# Side-chain changes in a minibinder against a RodZ-like C-terminal domain protein

The target is the cytoskeleton protein RodZ-like C-terminal domain-containing protein from Roseomonas sp. TAS13.

Target sequence: MIKRQDGQGRIVLRAAPGPGEGSWVQIRAKGASRPLLSRLLRPGETYTVPAGEGMTLTTGKADALEIIVDGQTSPFLAGRTNVVRDIPLDPDRLRNPAPAGG

Starting binder, 83 residues: SRLITPNDIDLSKYTIEELDVIGYAMFSFYDYAEEHGVKGLPEKSLEKQLLLILQYGLEWMEENDLATKKELRALKEVIKRLQ

Predicted complex (target, then binder):
Amino acid sequence: MIKRQDGQGRIVLRAAPGPGEGSWVQIRAKGASRPLLSRLLRPGETYTVPAGEGMTLTTGKADALEIIVDGQTSPFLAGRTNVVRDIPLDPDRLRNPAPAGG
Amino acid sequence: SRLITPNDIDLSKYTIEELDVIGYAMFSFYDYAEEHGVKGLPEKSLEKQLLLILQYGLEWMEENDLATKKELRALKEVIKRLQ
């Protein structure tokens, strides 16, 4: 039986393992002027996004970053490279990024 | 022309604190560029592009009170070293 903790852990950021240099990540929260996080994630490092609304992610190298939602890699960054900004840190949007009308 | 990203930075040239403020300034520049319609930068060497990006990022961070005095000091020292 899996029990929820204090609403944490649904979204995990992981820099891809291997010989690369990792990926810079910046997380900003609604209403905050400064980011909650702004650092280099080294290969294989993870960061668990706090529970909450209105958070966005910016990454310096999208192809070196995995966004894991409820234990499964989100397809949101598939095919993207380099800088991707203002990614909504919303589990539902990250699981189903394809356009509804498409 | 492609803008450099934080992953283009030679990590061996900087301390951990400097790398954090470099990344912060670069992301601040991208926010500034999107908001103000900046479409590109003059084509230059990677080091000259980095300098320009850090200078814009610094100005944006100061204008919006986004960084501590310690972070701004560290960033200004990096800028000074690049030019």

Every structure and every statement about binding below comes from computation, not measurement.

## Trial 1: D20T and A67W

Introducing D20T and A67W is predicted to lower affinity sharply, so the starting design remains the incumbent, the best so far. Binder Asp20, in helix 1, only grazes target Ser38, Arg39 and Leu40, and loop residue Ala67 grazes target Arg34. The variant has no reliable placement on the target. Either the lost negative charge or the added bulk could be responsible.

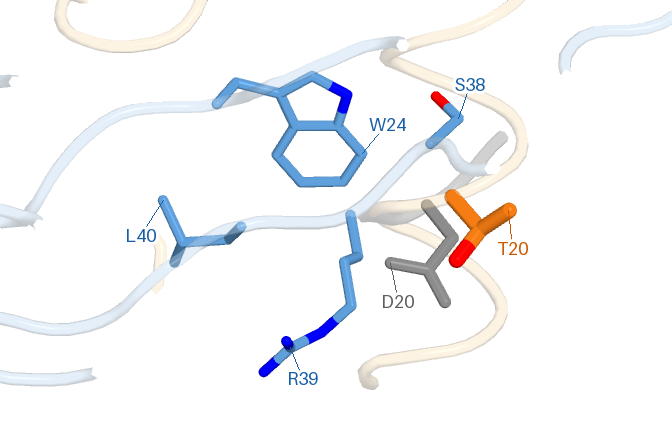
D20T near target Ser38, Arg39 and Leu40, with the old side chain gray, the new one orange and target residues blue. In every panel, a dashed line is a polar contact in that particular model; the description keeps to bonds found in a majority of the models.

## Trial 2: L19Q

With L19Q introduced, predicted affinity falls, and the change is dropped. Binder Leu19, in helix 1, rests against target Trp24, whereas the glutamine variant cannot be positioned with confidence. A polar amide probably suits this aromatic surface less well than leucine does.

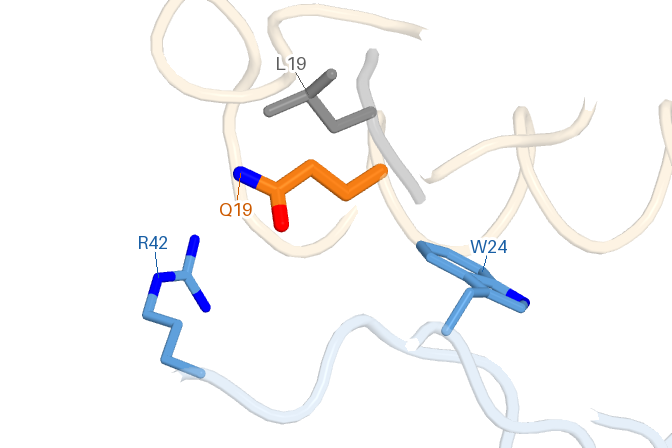
L19Q with target Trp24 and Arg42.

## Trial 3: D31Q

There is reason to expect that D31Q weakens binding, and the incumbent stands. Binder Asp31, in helix 1, forms salt bridges with target Arg28 and Arg85. Neutral glutamine cannot balance their charge, which may explain why its binding mode is uncertain.

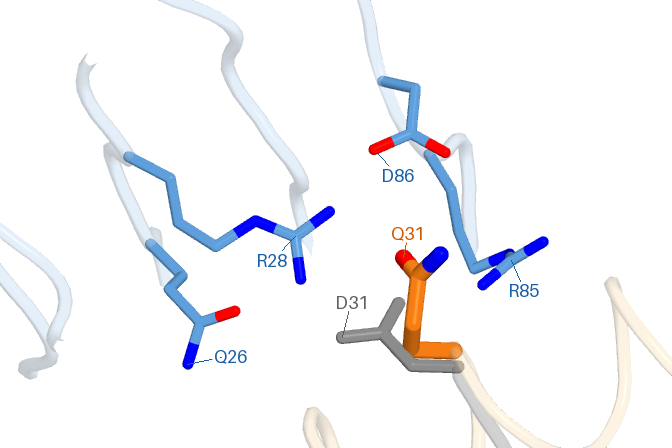
D31Q, overlaid on the incumbent's pose, with target Arg28 and Arg85.

## Trial 4: A67K

If the binder undergoes A67K, the complex is expected to form less readily, so alanine stays. The light contact with target Arg34 gives way to an unresolved binding mode. A long, positive side chain may be unwelcome beside that arginine, through bulk or repulsion.

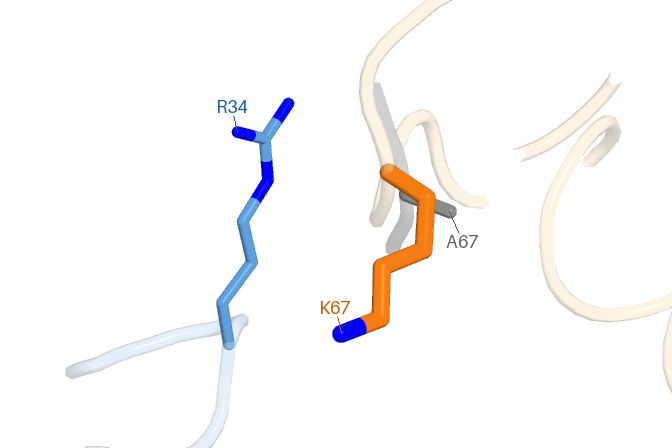
A67K, overlaid on the incumbent's pose, with target Arg34.

## Trial 5: E34D

The predicted interface with E34D is far better, and this variant becomes the incumbent. Binder Glu34, in helix 1, lies against target Arg85 and forms a salt bridge with it, but also sits near the negative target Asp86. Aspartate, one methylene shorter, gives up the packing, keeps the bridge and no longer approaches Asp86. The gain plausibly comes from retaining attraction while relieving repulsion.

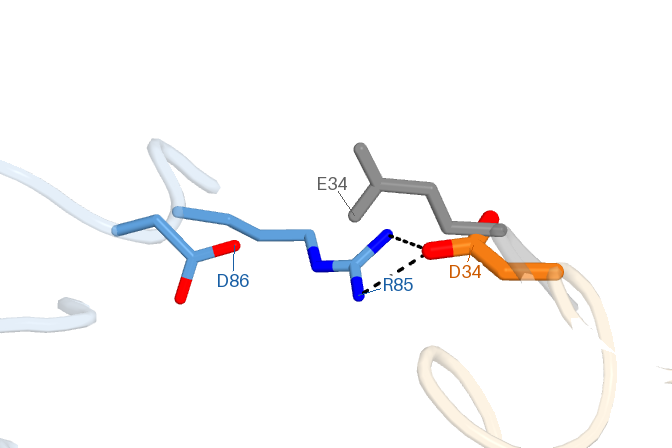
E34D with target Arg85 and Asp86.

## Trial 6: Y24H and A67G

In the variant with Y24H and A67G, the binder's modelled hold is much weaker, and neither change is kept. Binder Tyr24, in helix 1, leans on target Pro35, and Ala67 borders target Arg34. No dependable complex emerges. A smaller ring could cover the proline less well, and glycine could loosen the binder's loop, but their effects cannot be separated.

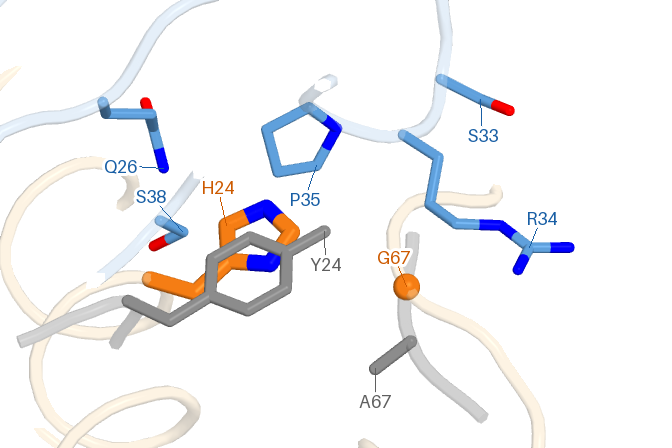
Y24H and A67G with target Arg34, Pro35 and Ser38.

## Trial 7: P6F

Introducing P6F raises predicted affinity, giving a new incumbent that also carries E34D. Pro6, in the binder's N-terminal loop, contacts target Trp24, Gly60 and Val83. Phenylalanine keeps these partners and reaches target Lys61, which binder Asn7 stops packing against. The larger ring probably fills this patch better. Elsewhere, binder Asp65 gains a salt bridge and a backbone hydrogen bond with target Arg34, which may also contribute.

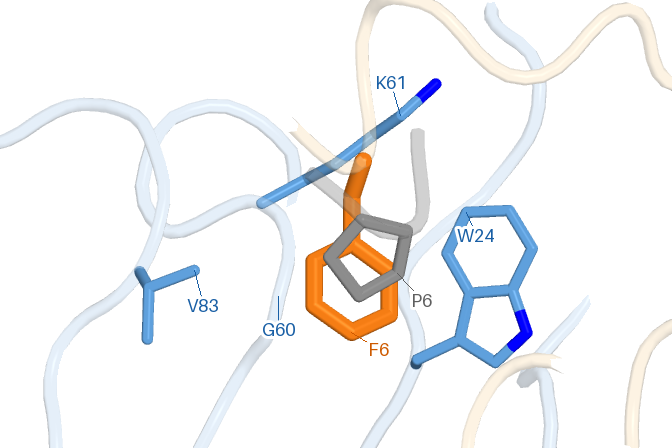
P6F with target Trp24, Gly60, Lys61 and Val83.

## Trial 8: T5N and F27L

With T5N and F27L introduced, predicted affinity falls steeply, and both are discarded. Binder loop position 5 merely brushes target Asn82 before and after. Binder Phe27, in helix 1, covers target Trp24, Val25, Gln26, Thr58, Thr59 and Gly60, while leucine retains only Gln26 and Thr58. The reduced coverage is the likelier cause, although this pair does not isolate it.

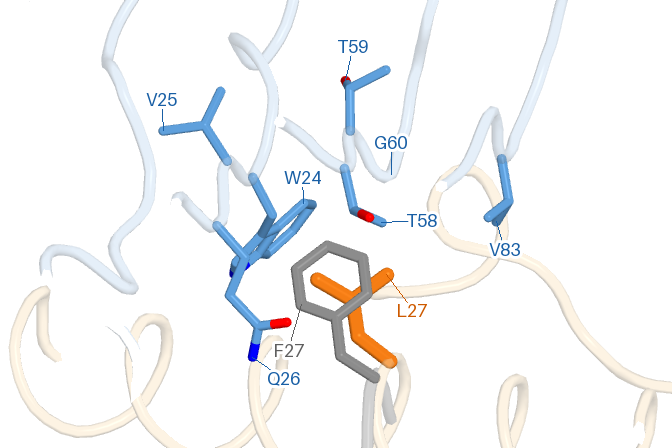
F27L with target Trp24, Gln26, Thr58 and Gly60.

## Trial 9: N7S and Y24R

There is reason to expect that N7S with Y24R makes binding much weaker, so the incumbent stays. Binder Asn7 hydrogen-bonds to target Asn82, whereas serine only skims Asn82 and Lys61. Binder Arg24 keeps the tyrosine's packing on target Pro35 and Ser38 and adds a hydrogen bond to Ser38. Binder Asp65 gains a backbone hydrogen bond to target Ser33, and Phe27 loses target Val25. These contacts do not readily explain so large a drop, though positive charge may suit this arginine-rich surface poorly.

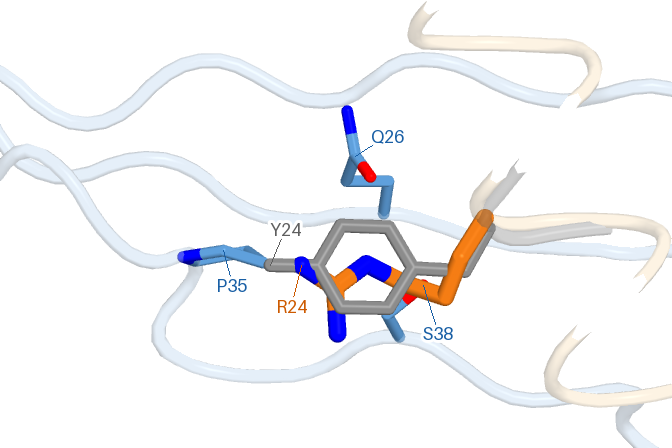
Y24R with target Gln26, Pro35 and Ser38.

## Trial 10: D34N

If the binder undergoes D34N, the complex is expected to form far less readily, so aspartate is retained. Its salt bridge with target Arg85 dwindles to a faint contact, and binder Tyr30 also loses its packing on that arginine. Because asparagine has nearly the same shape, the result points to the importance of charge.

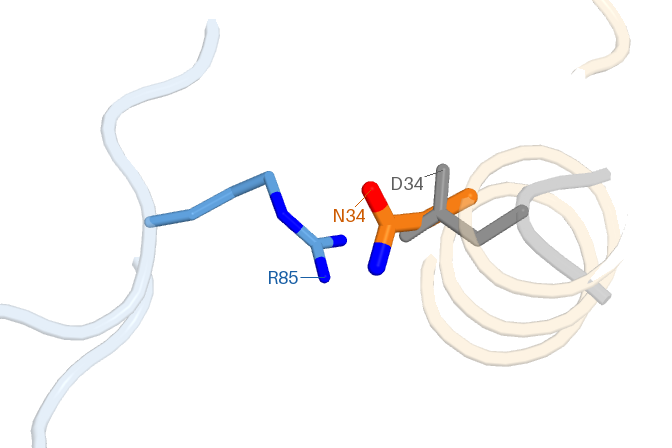
D34N with target Arg85.

## Trial 11: F27S

The predicted interface with F27S is far worse, and phenylalanine stays. Binder Phe27 spans the target surface from Trp24 and Gln26 to Thr58 and Gly60, while the serine variant has no trustworthy pose. This single change supports the inference that the site needs a large nonpolar side chain.

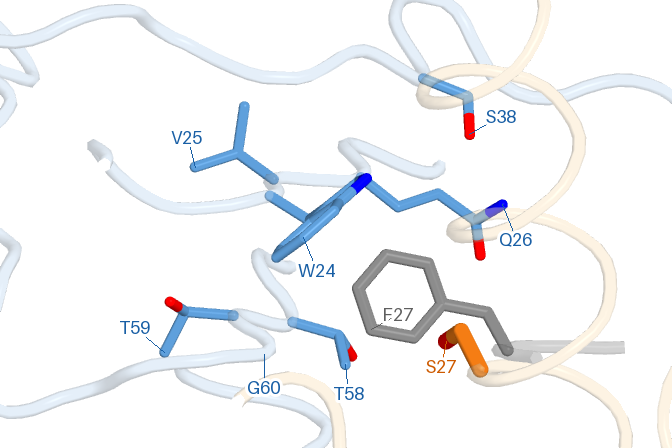
F27S, overlaid on the incumbent's pose, with target Trp24, Gln26, Thr58 and Gly60.

## Trial 12: F6M and I16M

In the variant with F6M and I16M, the modelled hold is weaker, and neither is adopted. Binder Met6 keeps target Trp24 and Lys61 and adds Ser23, but loses Gly60 and Val83. In helix 1, binder Ile16 contacts target Arg42, and methionine adds Leu40. Binder Ile22 and Met26 replace Leu19 against target Trp24, while binder Asn7 gains a hydrogen bond to Lys61. The new contacts may not compensate for the missing ring, but either change could be responsible.

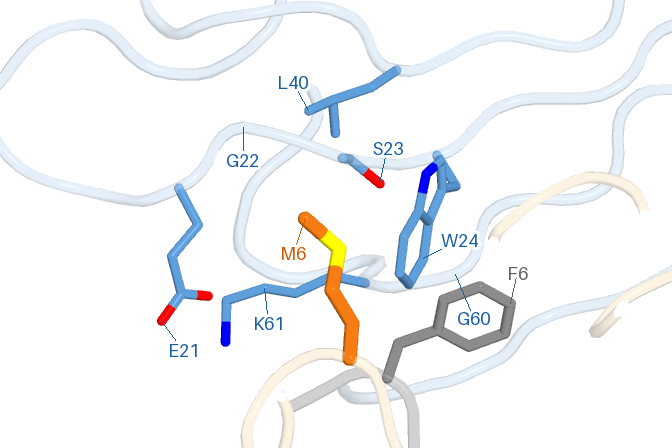
F6M with target Ser23, Trp24, Gly60 and Lys61.

## Trial 13: N7E

Introducing N7E leaves predicted affinity about the same, and the incumbent is retained. Binder position 7 trades its hydrogen bond with target Asn82 for packing on Lys61, with its new negative charge near target Asp63. These effects may cancel, or the position may matter little.

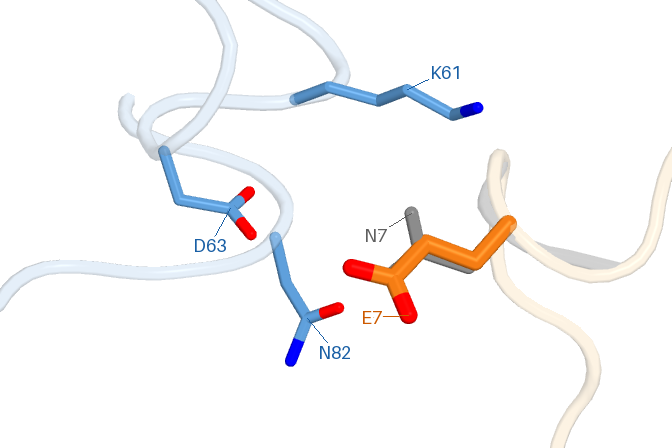
N7E with target Lys61, Asp63 and Asn82.

## Trial 14: N7S and I16Q

With N7S and I16Q introduced, predicted affinity rises, and both join E34D and P6F in the incumbent. Binder Ser7 gives up the bond to target Asn82 and just brushes Glu21 and Lys61. Binder Gln16 replaces isoleucine's packing on target Arg42 with hydrogen bonds to Arg42 and the Leu40 backbone. Binder Leu11 gains packing on target Leu40, while Leu19 loses its packing on Trp24. The glutamine's bonds offer a plausible explanation, but neither change is tested alone.

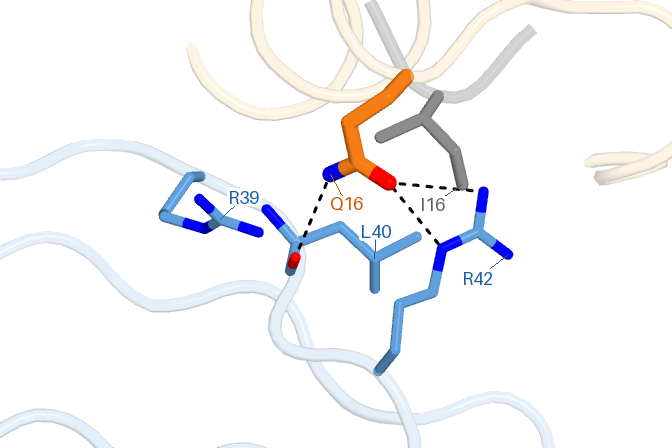
I16Q with target Arg39, Leu40 and Arg42.

## Trial 15: S7N and Y24D

There is reason to expect that S7N with Y24D weakens binding, and the incumbent stands. Binder Asn7 recovers its hydrogen bond to target Asn82. Binder Asp24 hydrogen-bonds to target Ser38 but lacks the tyrosine's packing on Pro35 and Ser38. Elsewhere in the binder, Leu19 regains target Trp24, Asp65 makes a backbone hydrogen bond to target Ser33, and Leu11 loses target Leu40. Every replacement of binder Tyr24 accompanies a predicted decline, suggesting that its ring matters, though each comes with a second change.

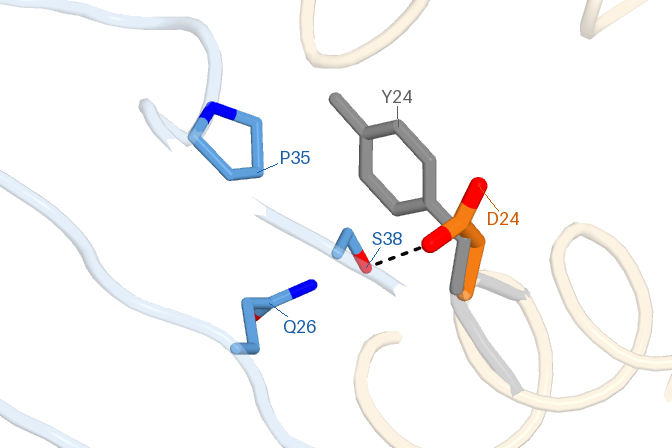
Y24D with target Gln26, Pro35 and Ser38.

## Trial 16: F27P

If the binder undergoes F27P, the complex is expected to form far less readily, so the change is rejected. Binder Phe27 lies across target Trp24, Gln26 and Thr58 to Gly60, whereas the proline variant's placement is uncertain. Proline removes the aromatic surface and may also distort helix 1, since it cannot donate a backbone hydrogen bond.

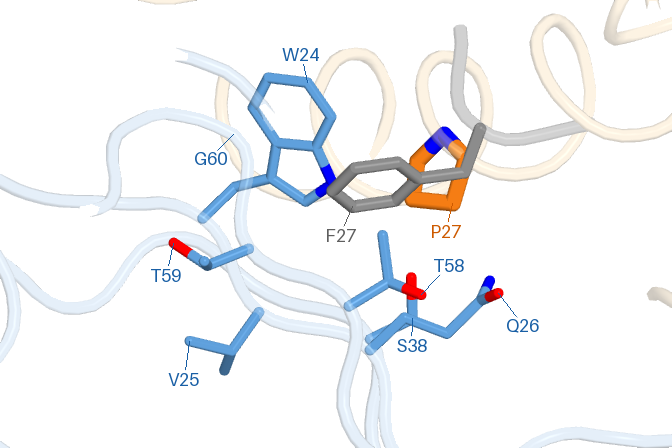
F27P, overlaid on the incumbent's pose, with target Trp24, Gln26, Thr58 and Gly60.

## Trial 17: D31N

The predicted interface with D31N is worse, and aspartate stays. The salt bridges from binder Asp31 to target Arg28 and Arg85 give way to a hydrogen bond with Arg85. Together with D31Q, this suggests that a neutral amide of either length cannot replace the charge.

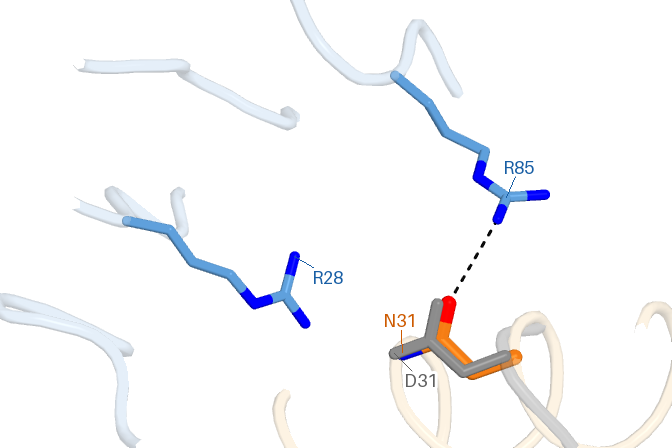
D31N with target Arg28 and Arg85.

## Final design

The best design is the incumbent from trial 14, carrying P6F, N7S, I16Q and E34D. It is predicted to bind far better than the starting design, with a confidently modelled interface.

Final sequence: SRLITFSDIDLSKYTQEELDVIGYAMFSFYDYADEHGVKGLPEKSLEKQLLLILQYGLEWMEENDLATKKELRALKEVIKRLQ

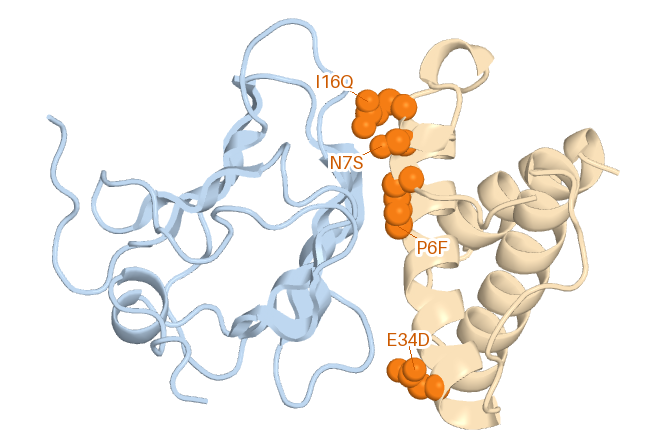
The final complex, with the target pale blue, the binder pale orange and side chains that differ from the start as orange spheres.

## What the target wants from a binder

The predictions favor aromatic and nonpolar coverage around target Trp24. Binder Phe27 spans Trp24, Gln26 and Thr58 to Gly60, while Phe6 reaches Trp24, Gly60, Lys61 and Val83. Binder Ile9, Leu11 and Leu19 border the same region, with leucine preferred to glutamine at 19. Binder Tyr24 against target Pro35 is also favored, on less direct evidence.

They also favor negative charge facing the target's arginines. Binder Asp31 pairs with Arg28 and Arg85, and Asp34 reaches Arg85 while avoiding Asp86. Binder Asp65 meets target Arg34, though it is never varied. Binder Gln16 appears well suited to hydrogen bonding with target Arg42 and the Leu40 backbone, and binder position 7 seems comparatively tolerant.

The predictions disfavor neutral amides at binder positions 31 and 34, the longer glutamate at 34, small residues or proline at 27, and lysine at 67.